# Antibody substitutions against a Rothia carrier domain-containing protein

Target, a carrier domain-containing protein from Rothia: MSAFETLRPIMEKYIVEPDSLQIAFDEPTTDLFSLGMDSMGAFALLDDLAAEGAVVEFTELVENPTVEFIASRLG

Starting antibody Fv, numbered sequentially along each chain: VH: EVQLVESGGGVVQPGGSLRLSCAASGFNLNGYVMHWVRQAPGKGLEWVSVIGPGSGRTYYADSVKGRFSISRDDSKNSLYLQMNSLRTEDTALYYCAKDRFGSGGDDDYDDLDEQVWGQGTTVTVSS VL: QSVLTQPPSASGTPGQRVTISCSGSSSNTRLLLDNWYQQLPGTAPKLLIYSNSKRSSGVPDRFSGSKSGTSASLAISGLQSEDEADYYCAALDGSLGPVFGGGTKLTVL

Modelled complex:
């Protein structure tokens, strides 16, 4: 299963608008905070990523808030 | 129908301990980010602790690190704050809150749009 | 030791536009300042604005949020007497976790 296939159901919880979610994956260098993920969503996302075996620190996510970055840590 | 009820507050001497409880109804709290927030009399809000969904990541305000511990018990649908080595500056109304986000919660209509806050439980630390 | 600085008070008369500022340190690159809370007297706080400018359910459109760098602003247009409350900005600090500003007491004259 690709990193994008793993990540998409996770990100649906944090980027609620369907068009924004599609942009996040179609253009995976797009800033997730500009797409509607907020700070507490980012906190919860780190916990979901840990459950998938990816250890991402909050500072790393804030500095690289993209599907491309997150996917690189899943795979 | 969705509700959080805090309990376990009271009067305690400095150096003492208390355990606050927050009972959830109308949703499963283990699927959500959960907070403890406090407010000293006549003062502003102070974030105390947060726990991620399930047995997830925890954070603590510097003022309580090493003294307070957040936890949840899925079987009782309850959130806890264990408070040790209490100080007079810990005197406050303590709120429990559900955030809008969770990892494995029910995706029904009640969880994605709103935070839920309890009414608070009062902790007084004095000799 | 507040990470976020707000004026302690603000005031306006009904119908006016009032803004409440919130500033984080410009050197803190790990600060996500994006929430505003309203606390009516004697009640629990209520999330008003999230993601910088989005209103929570039931919040009138006369409330608006904006952000520039590490500073944020809450604007209330068409001020009403029921807007008299305490207002808190909130952020997530990468090192400290969630933080609130010191709060602004809004008085409607």
């Amino acid at each position: 299963m690709s990193a994008f296939e793993t990540l998409r159901p996770i990100m649906e919880k944090y980027i609620v608008e369907p068009d924004s979610l599609q942009i996040a994956f179609d253009e995976p260098t797009t800033d997730l905070f500009s797409l509607g993920m907020d700070s507490m969503g980012a906190f919860a996302l780190l916990d979901d990523l840990a459950a998938e075996g990816a250890v991402v620190e909050f500072t790393e996510l804030v500095e690289n808030p993209t599907v491309e970055f997150i996917a690189s840590r899943l795979g | 129908e969705v509700q959080l009820v805090e309990s376990g507050g009271g009067v305690v001497q400095p150096g003492g301990s208390l355990r606050l409880s927050c009972a959830a109804s109308g949703f499963n709290l283990n699927g959500y980010v959960m907070h403890w927030v406090r407010q000293a009399p006549g003062k502003g809000l102070e974030w105390v602790s947060v726990i991620g969904p399930g047995s997830g990541r925890t954070y603590y305000a510097d003022s309580v690190k090493g003294r307070f511990s957040i936890s949840r018990d899925d079987s009782k649908n309850s959130l806890y704050l264990q408070m040790n080595s209490l100080r007079t500056e810990d005197t406050a109304l303590y709120y429990c809150a559900k955030d809008r986000f969770g990892s494995g919660g029910d995706d029904d209509y009640d969880d994605l749009d709103e935070q839920v806050w309890g009414q608070g439980t009062t902790v007084t630390v004095s000799s | 030791q507040s990470v976020l600085t707000q004026p302690p008070s603000a005031s306006g008369t009904p119908g006016q536009r009032v803004t409440i500022s919130c500033s984080g340190s410009s050197s803190n690159t790990r600060l996500l300042l994006d929430n505003w809370y309203q606390q009516l007297p004697g009640t629990a706080p209520k999330l008003l604005i999230y993601s910088n400018s989005k209103r929570s359910s039931g919040v009138p459109d006369r409330f608006s949020g904006s952000k520039s760098g590490t500073s944020a602003s809450l604007a209330i247009s068409g001020l009403q007497s029921e807007d008299e409350a305490d207002y808190y900005c909130a952020a997530l600090d990468g090192s400290l976790g969630p933080v609130f500003g010191g709060g602004t007491k809004l008085t409607v004259l």

All structures and binding outcomes here are computed predictions, not measurements.

## 1. Light-chain Y50R

Light-chain Y50, in the framework, grazes target D38. Is Y50R worth making?

Prediction: Not for binding; no change is expected. Arginine finds no lasting contact, despite the acid nearby. The starting design remains the parent sequence, the best so far, on which the next mutant is built.

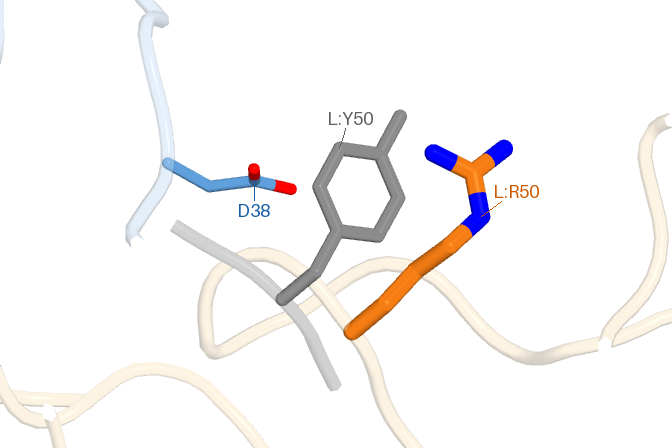
Light-chain Y50R near target D38, with the old side chain gray, the new one orange and the target residue blue. In every panel, a dashed line is a polar contact in that particular model; the description keeps to bonds found in a majority of the models.

## 2. Heavy-chain F101R

Heavy-chain F101 in CDR-H3 rests against target Y14, D38, M40 and G41. How does F101R alter the interaction?

Prediction: It is essentially unaltered, and F101 stays. Arginine holds none of these contacts steadily, so they do not explain the tolerance.

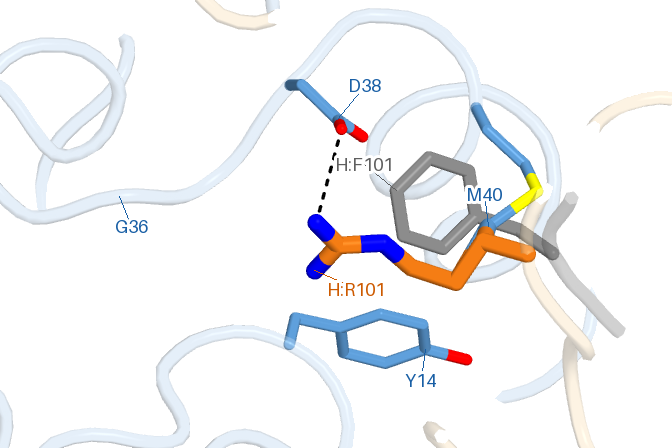
Heavy-chain F101R near target Y14, G36, D38 and M40, with the old binder overlaid on the new pose.

## 3. Heavy-chain G102I

Heavy-chain G102 in CDR-H3 brushes target K13. Would G102I bind better or worse than the parent sequence?

Prediction: Much better, and G102I is carried forward. Isoleucine only skims target K13, Y14 and A44. However, heavy-chain S103 and G104 gain hydrogen bonds to target D47 and K13, respectively, and heavy-chain Y59 meets target F58, while some packing elsewhere is lost. Replacing flexible glycine may steady the loop.

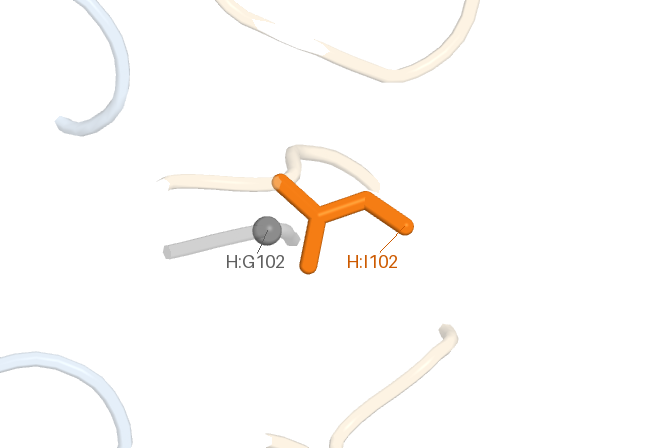
Close-up of heavy-chain G102I.

## 4. Heavy-chain S103Y

Heavy-chain S103 in CDR-H3 hydrogen-bonds to target D47 and D48. Does S103Y retain, exceed or fall short of the parent sequence's binding?

Prediction: It falls far short. Tyrosine lies against target D48 but makes neither bond, and light-chain contacts with target D38 and S39 weaken. The ring probably cannot place its hydroxyl where serine does.

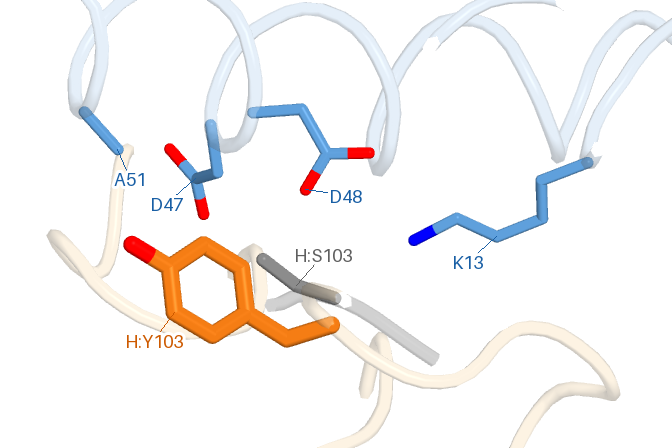
Heavy-chain S103Y near target K13, D47, D48 and A51.

## 5. Heavy-chain F101A

Heavy-chain F101 covers target Y14, D38, M40 and G41. Might F101A bind more poorly?

Prediction: Yes, poorer binding is expected. Alanine just reaches target M40, and heavy-chain S103 loses its bonds to target D47 and D48. Bulk here may support the loop, which could also explain why arginine is tolerated in the starting design.

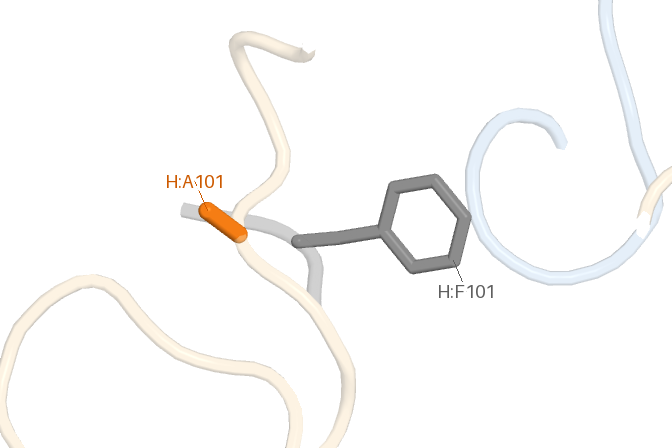
Heavy-chain F101A, with the old binder overlaid on the new pose.

## 6. Heavy-chain F101H

Heavy-chain F101H puts a smaller, more polar ring where phenylalanine meets target Y14, D38, M40 and G41. Is it worthwhile?

Prediction: Probably not; binding is predicted to fall. Histidine keeps only target M40 and G41, and heavy-chain G104 and light-chain S51 lose hydrogen bonds. It may be too small to span the patch.

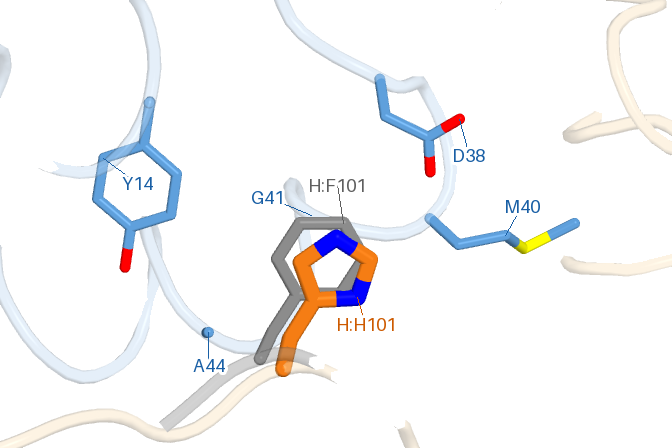
Heavy-chain F101H near target Y14, D38, M40, G41 and A44.

## 7. Light-chain D93W

Light-chain D93 in CDR-L3 has only glancing contact with target F58. What does D93W do to the interaction?

Prediction: It is greatly diminished. Tryptophan finds no stable partner. Although some heavy-chain packing is gained, heavy-chain Y59 leaves target F58 and light-chain R30 leaves target E63. Accommodating the large ring may shift the interface.

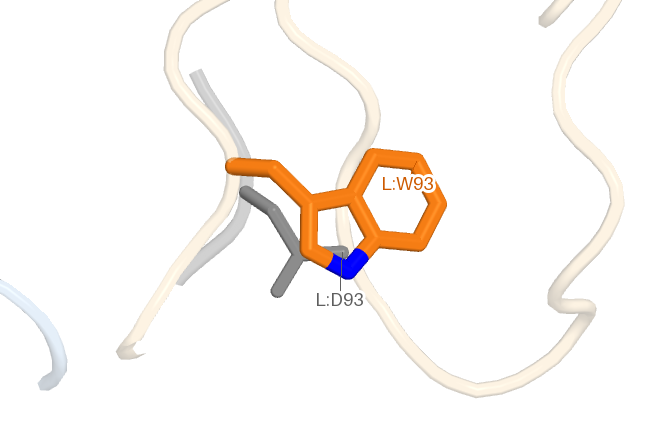
Close-up of light-chain D93W.

## 8. Heavy-chain S103K

Heavy-chain S103K replaces the hydroxyl bonded to target D47 and D48 with a positive charge. Would this mutant bind better or worse?

Prediction: Worse than the parent sequence. Lysine engages neither acid steadily, and heavy-chain G104 loses its backbone bond to target D48. As with tyrosine, fit seems to require a shorter side chain.

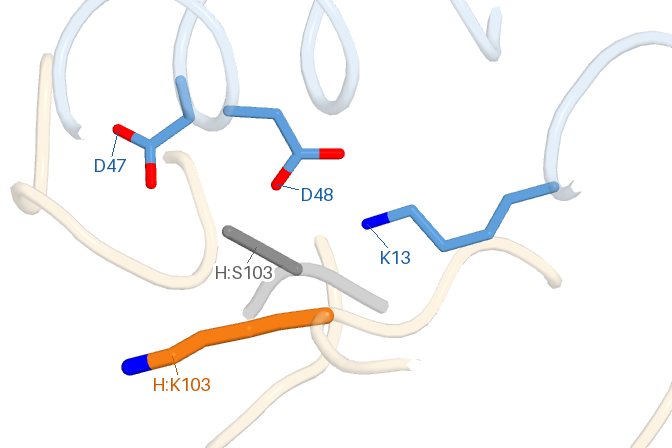
Heavy-chain S103K near target K13, D47 and D48.

## 9. Light-chain G97V

Light-chain G97 in CDR-L3 grazes target F58. Does G97V match, exceed or fall short of the parent sequence?

Prediction: It falls far short. Valine makes no lasting contact. Light-chain L96 reaches target F58, but heavy-chain S103 and G104 lose hydrogen bonds. A branched residue may distort CDR-L3 and disturb the overall fit.

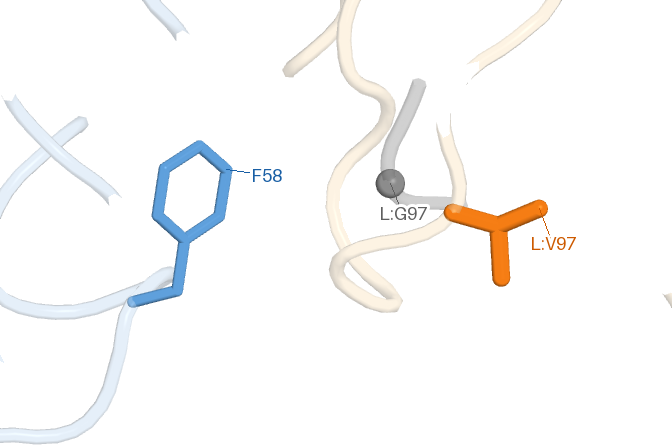
Light-chain G97V near target F58.

## 10. Light-chain G94S

Light-chain G94 in CDR-L3 lightly touches target F58, T59 and V62. Might G94S weaken binding?

Prediction: No; it should bind better, and G94S joins the parent sequence. Serine sits against target V62 and E63, hydrogen-bonds to E63 and makes a backbone bond with T59. Light-chain R30 switches its salt bridge from target E63 to D31. A small hydroxyl side chain seems to suit this partly polar helix surface.

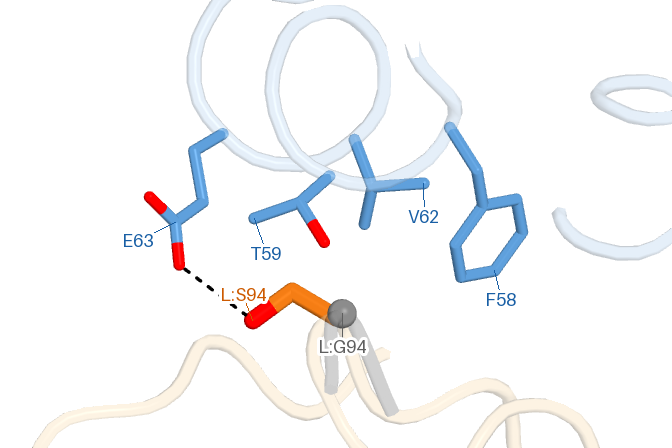
Light-chain G94S near target F58, T59, V62 and E63.

## 11. Heavy-chain Y109F

Heavy-chain Y109 in CDR-H3 has no persistent target contact. Is Y109F worth making?

Prediction: Not for binding; no change is expected, and Y109 stays. Phenylalanine is equally unengaged, so the hydroxyl probably contributes little.

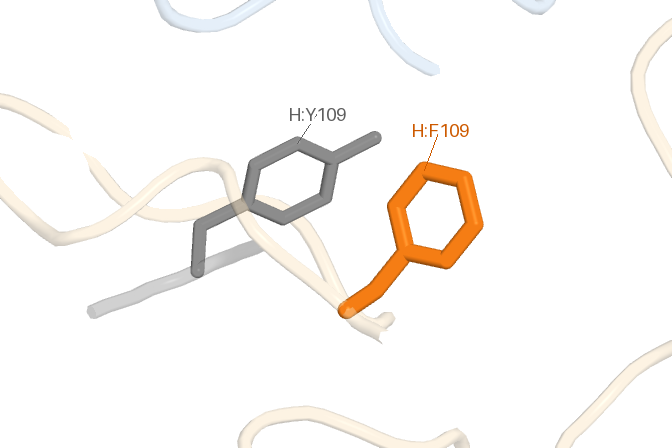
Heavy-chain Y109F, with the old binder overlaid on the new pose.

## 12. Light-chain R30K

Light-chain R30 in CDR-L1 forms a salt bridge with target D31, bonds to the target V62 backbone and touches target E63. How does R30K affect the interaction?

Prediction: It is about the same, so R30 stays. Lysine preserves these contacts, suggesting that either long, positive side chain serves.

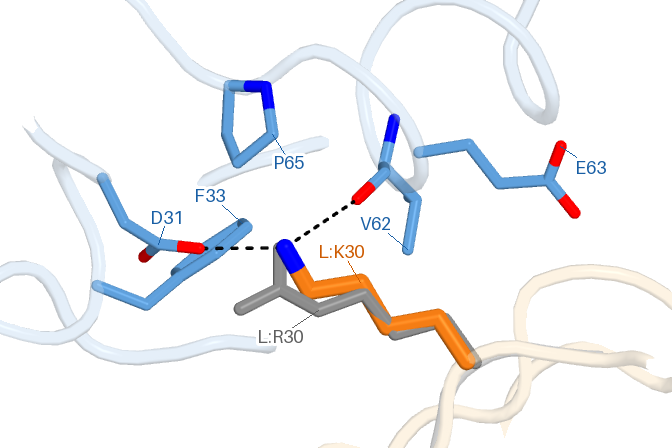
Light-chain R30K near target D31, F33, V62, E63 and P65.

## 13. Heavy-chain I102E

Heavy-chain I102 now makes a backbone hydrogen bond with target K13. Would I102E bind better or worse?

Prediction: Neither; about the same, and I102 stays. Glutamate merely brushes target K13, and heavy-chain F101 loses target Y14. The earlier predicted gain may owe more to removing glycine than to isoleucine's hydrophobicity.

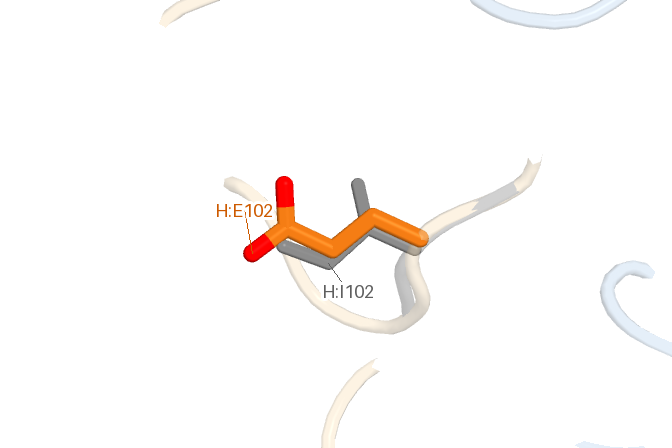
Close-up of heavy-chain I102E.

## 14. Heavy-chain G104A

Heavy-chain G104 in CDR-H3 makes backbone hydrogen bonds with target K13 and D48. Does G104A retain, exceed or fall short of the parent sequence's binding?

Prediction: It retains it, and G104 stays. Alanine keeps the bond to target D48 and nestles against both residues, perhaps offsetting the lost bond to K13.

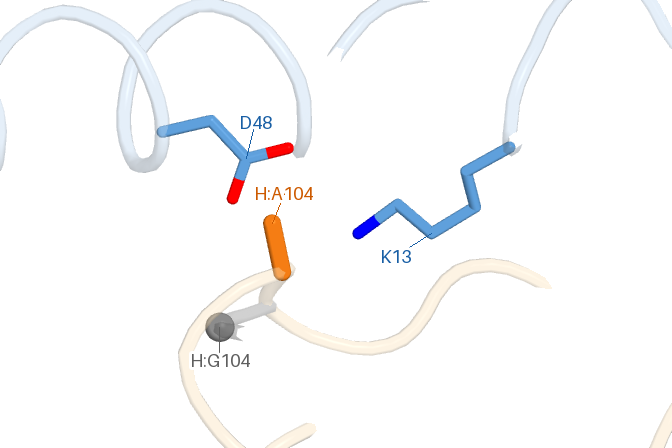
Heavy-chain G104A near target K13 and D48.

## 15. Heavy-chain F101G

Heavy-chain F101G removes the side chain lying on target Y14, D38, M40 and G41. Might this mutant bind more poorly?

Prediction: Yes, weaker binding is expected. Glycine holds no contact. Heavy-chain I102 settles against target K13 and Y14, but both it and heavy-chain G104 lose backbone bonds, again suggesting that bulk supports the loop.

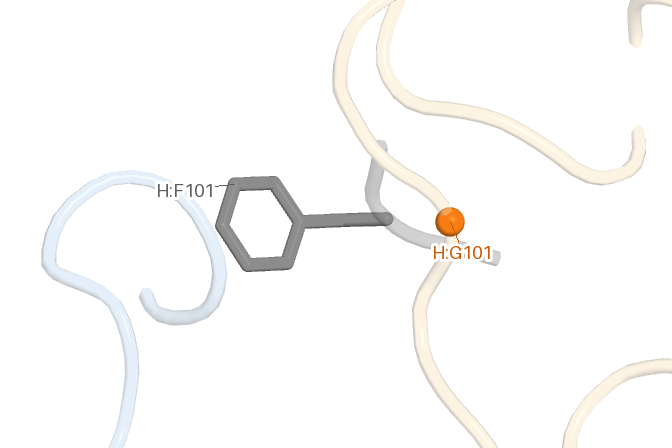
Heavy-chain F101G, with the old binder overlaid on the new pose.

## 16. Heavy-chain G52L

Heavy-chain G52 in CDR-H2 has no lasting contact with the target. Is G52L worthwhile?

Prediction: Probably, yes. A gain in binding is predicted, and G52L is carried forward. Leucine fits against target F43, L46 and D47, while heavy-chain G54 and S55 gain backbone bonds with target D47. It likely fills a gap beside the helix's hydrophobic face.

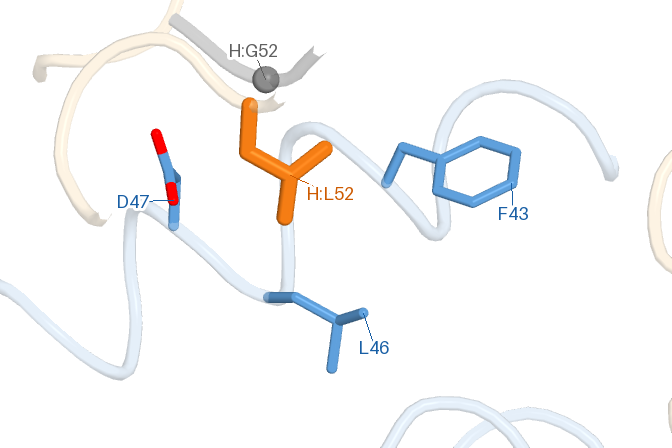
Heavy-chain G52L near target F43, L46 and D47.

## 17. Light-chain D34Y

Light-chain D34 in CDR-L1 hydrogen-bonds to the side chain and backbone of target S39, close to the like charge of target D38. How does D34Y alter the interaction?

Prediction: It is sharply diminished. Tyrosine makes no stable contact, and heavy-chain V33 and H35 lose target F43. The lost hydrogen bonds and added bulk probably outweigh any relief from charge repulsion.

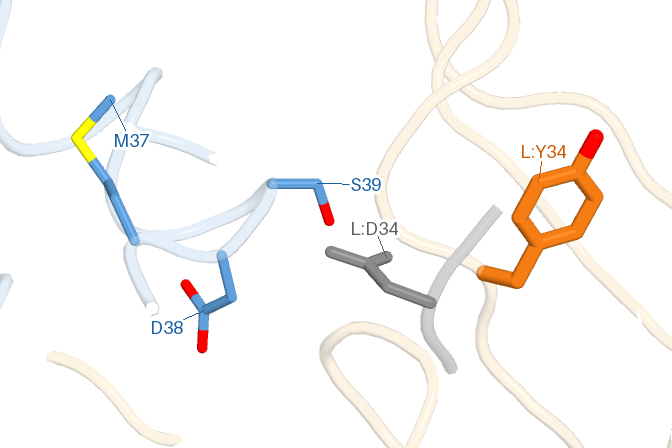
Light-chain D34Y near target M37, D38 and S39.

## What this target wants from a binder

The best design combines heavy-chain G52L and G102I with light-chain G94S. It is predicted to bind far better than the start, with a confidently modelled interface.

Final sequence: VH: EVQLVESGGGVVQPGGSLRLSCAASGFNLNGYVMHWVRQAPGKGLEWVSVILPGSGRTYYADSVKGRFSISRDDSKNSLYLQMNSLRTEDTALYYCAKDRFISGGDDDYDDLDEQVWGQGTTVTVSS VL: QSVLTQPPSASGTPGQRVTISCSGSSSNTRLLLDNWYQQLPGTAPKLLIYSNSKRSSGVPDRFSGSKSGTSASLAISGLQSEDEADYYCAALDSSLGPVFGGGTKLTVL

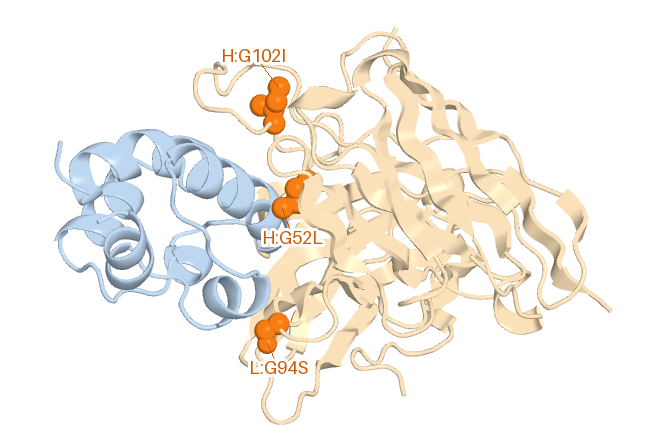
The final complex, with the target pale blue, the binder pale orange and the substituted side chains as orange spheres.

The predictions favor hydrophobic cover for target M40, F43 and L46, with leucine at heavy-chain 52 and a large residue such as phenylalanine at heavy-chain 101. Heavy-chain V33, V50 and Y59 and light-chain L92 and P98 also surround target F43, though no mutant tests them. At heavy-chain 102, isoleucine is favored over glycine, and glutamate serves about as well.

Around this core, the predictions favor short hydrogen-bonding side chains: heavy-chain S103 for target D48, light-chain S94 for target E63 and light-chain D34 for target S39. Either arginine or lysine at light-chain 30 suits target D31.

They argue against shrinking heavy-chain F101 and against adding bulk at heavy-chain S103 or light-chain D34, D93 and G97. Simply placing an opposite charge near a charged target residue brings no predicted gain in these mutants.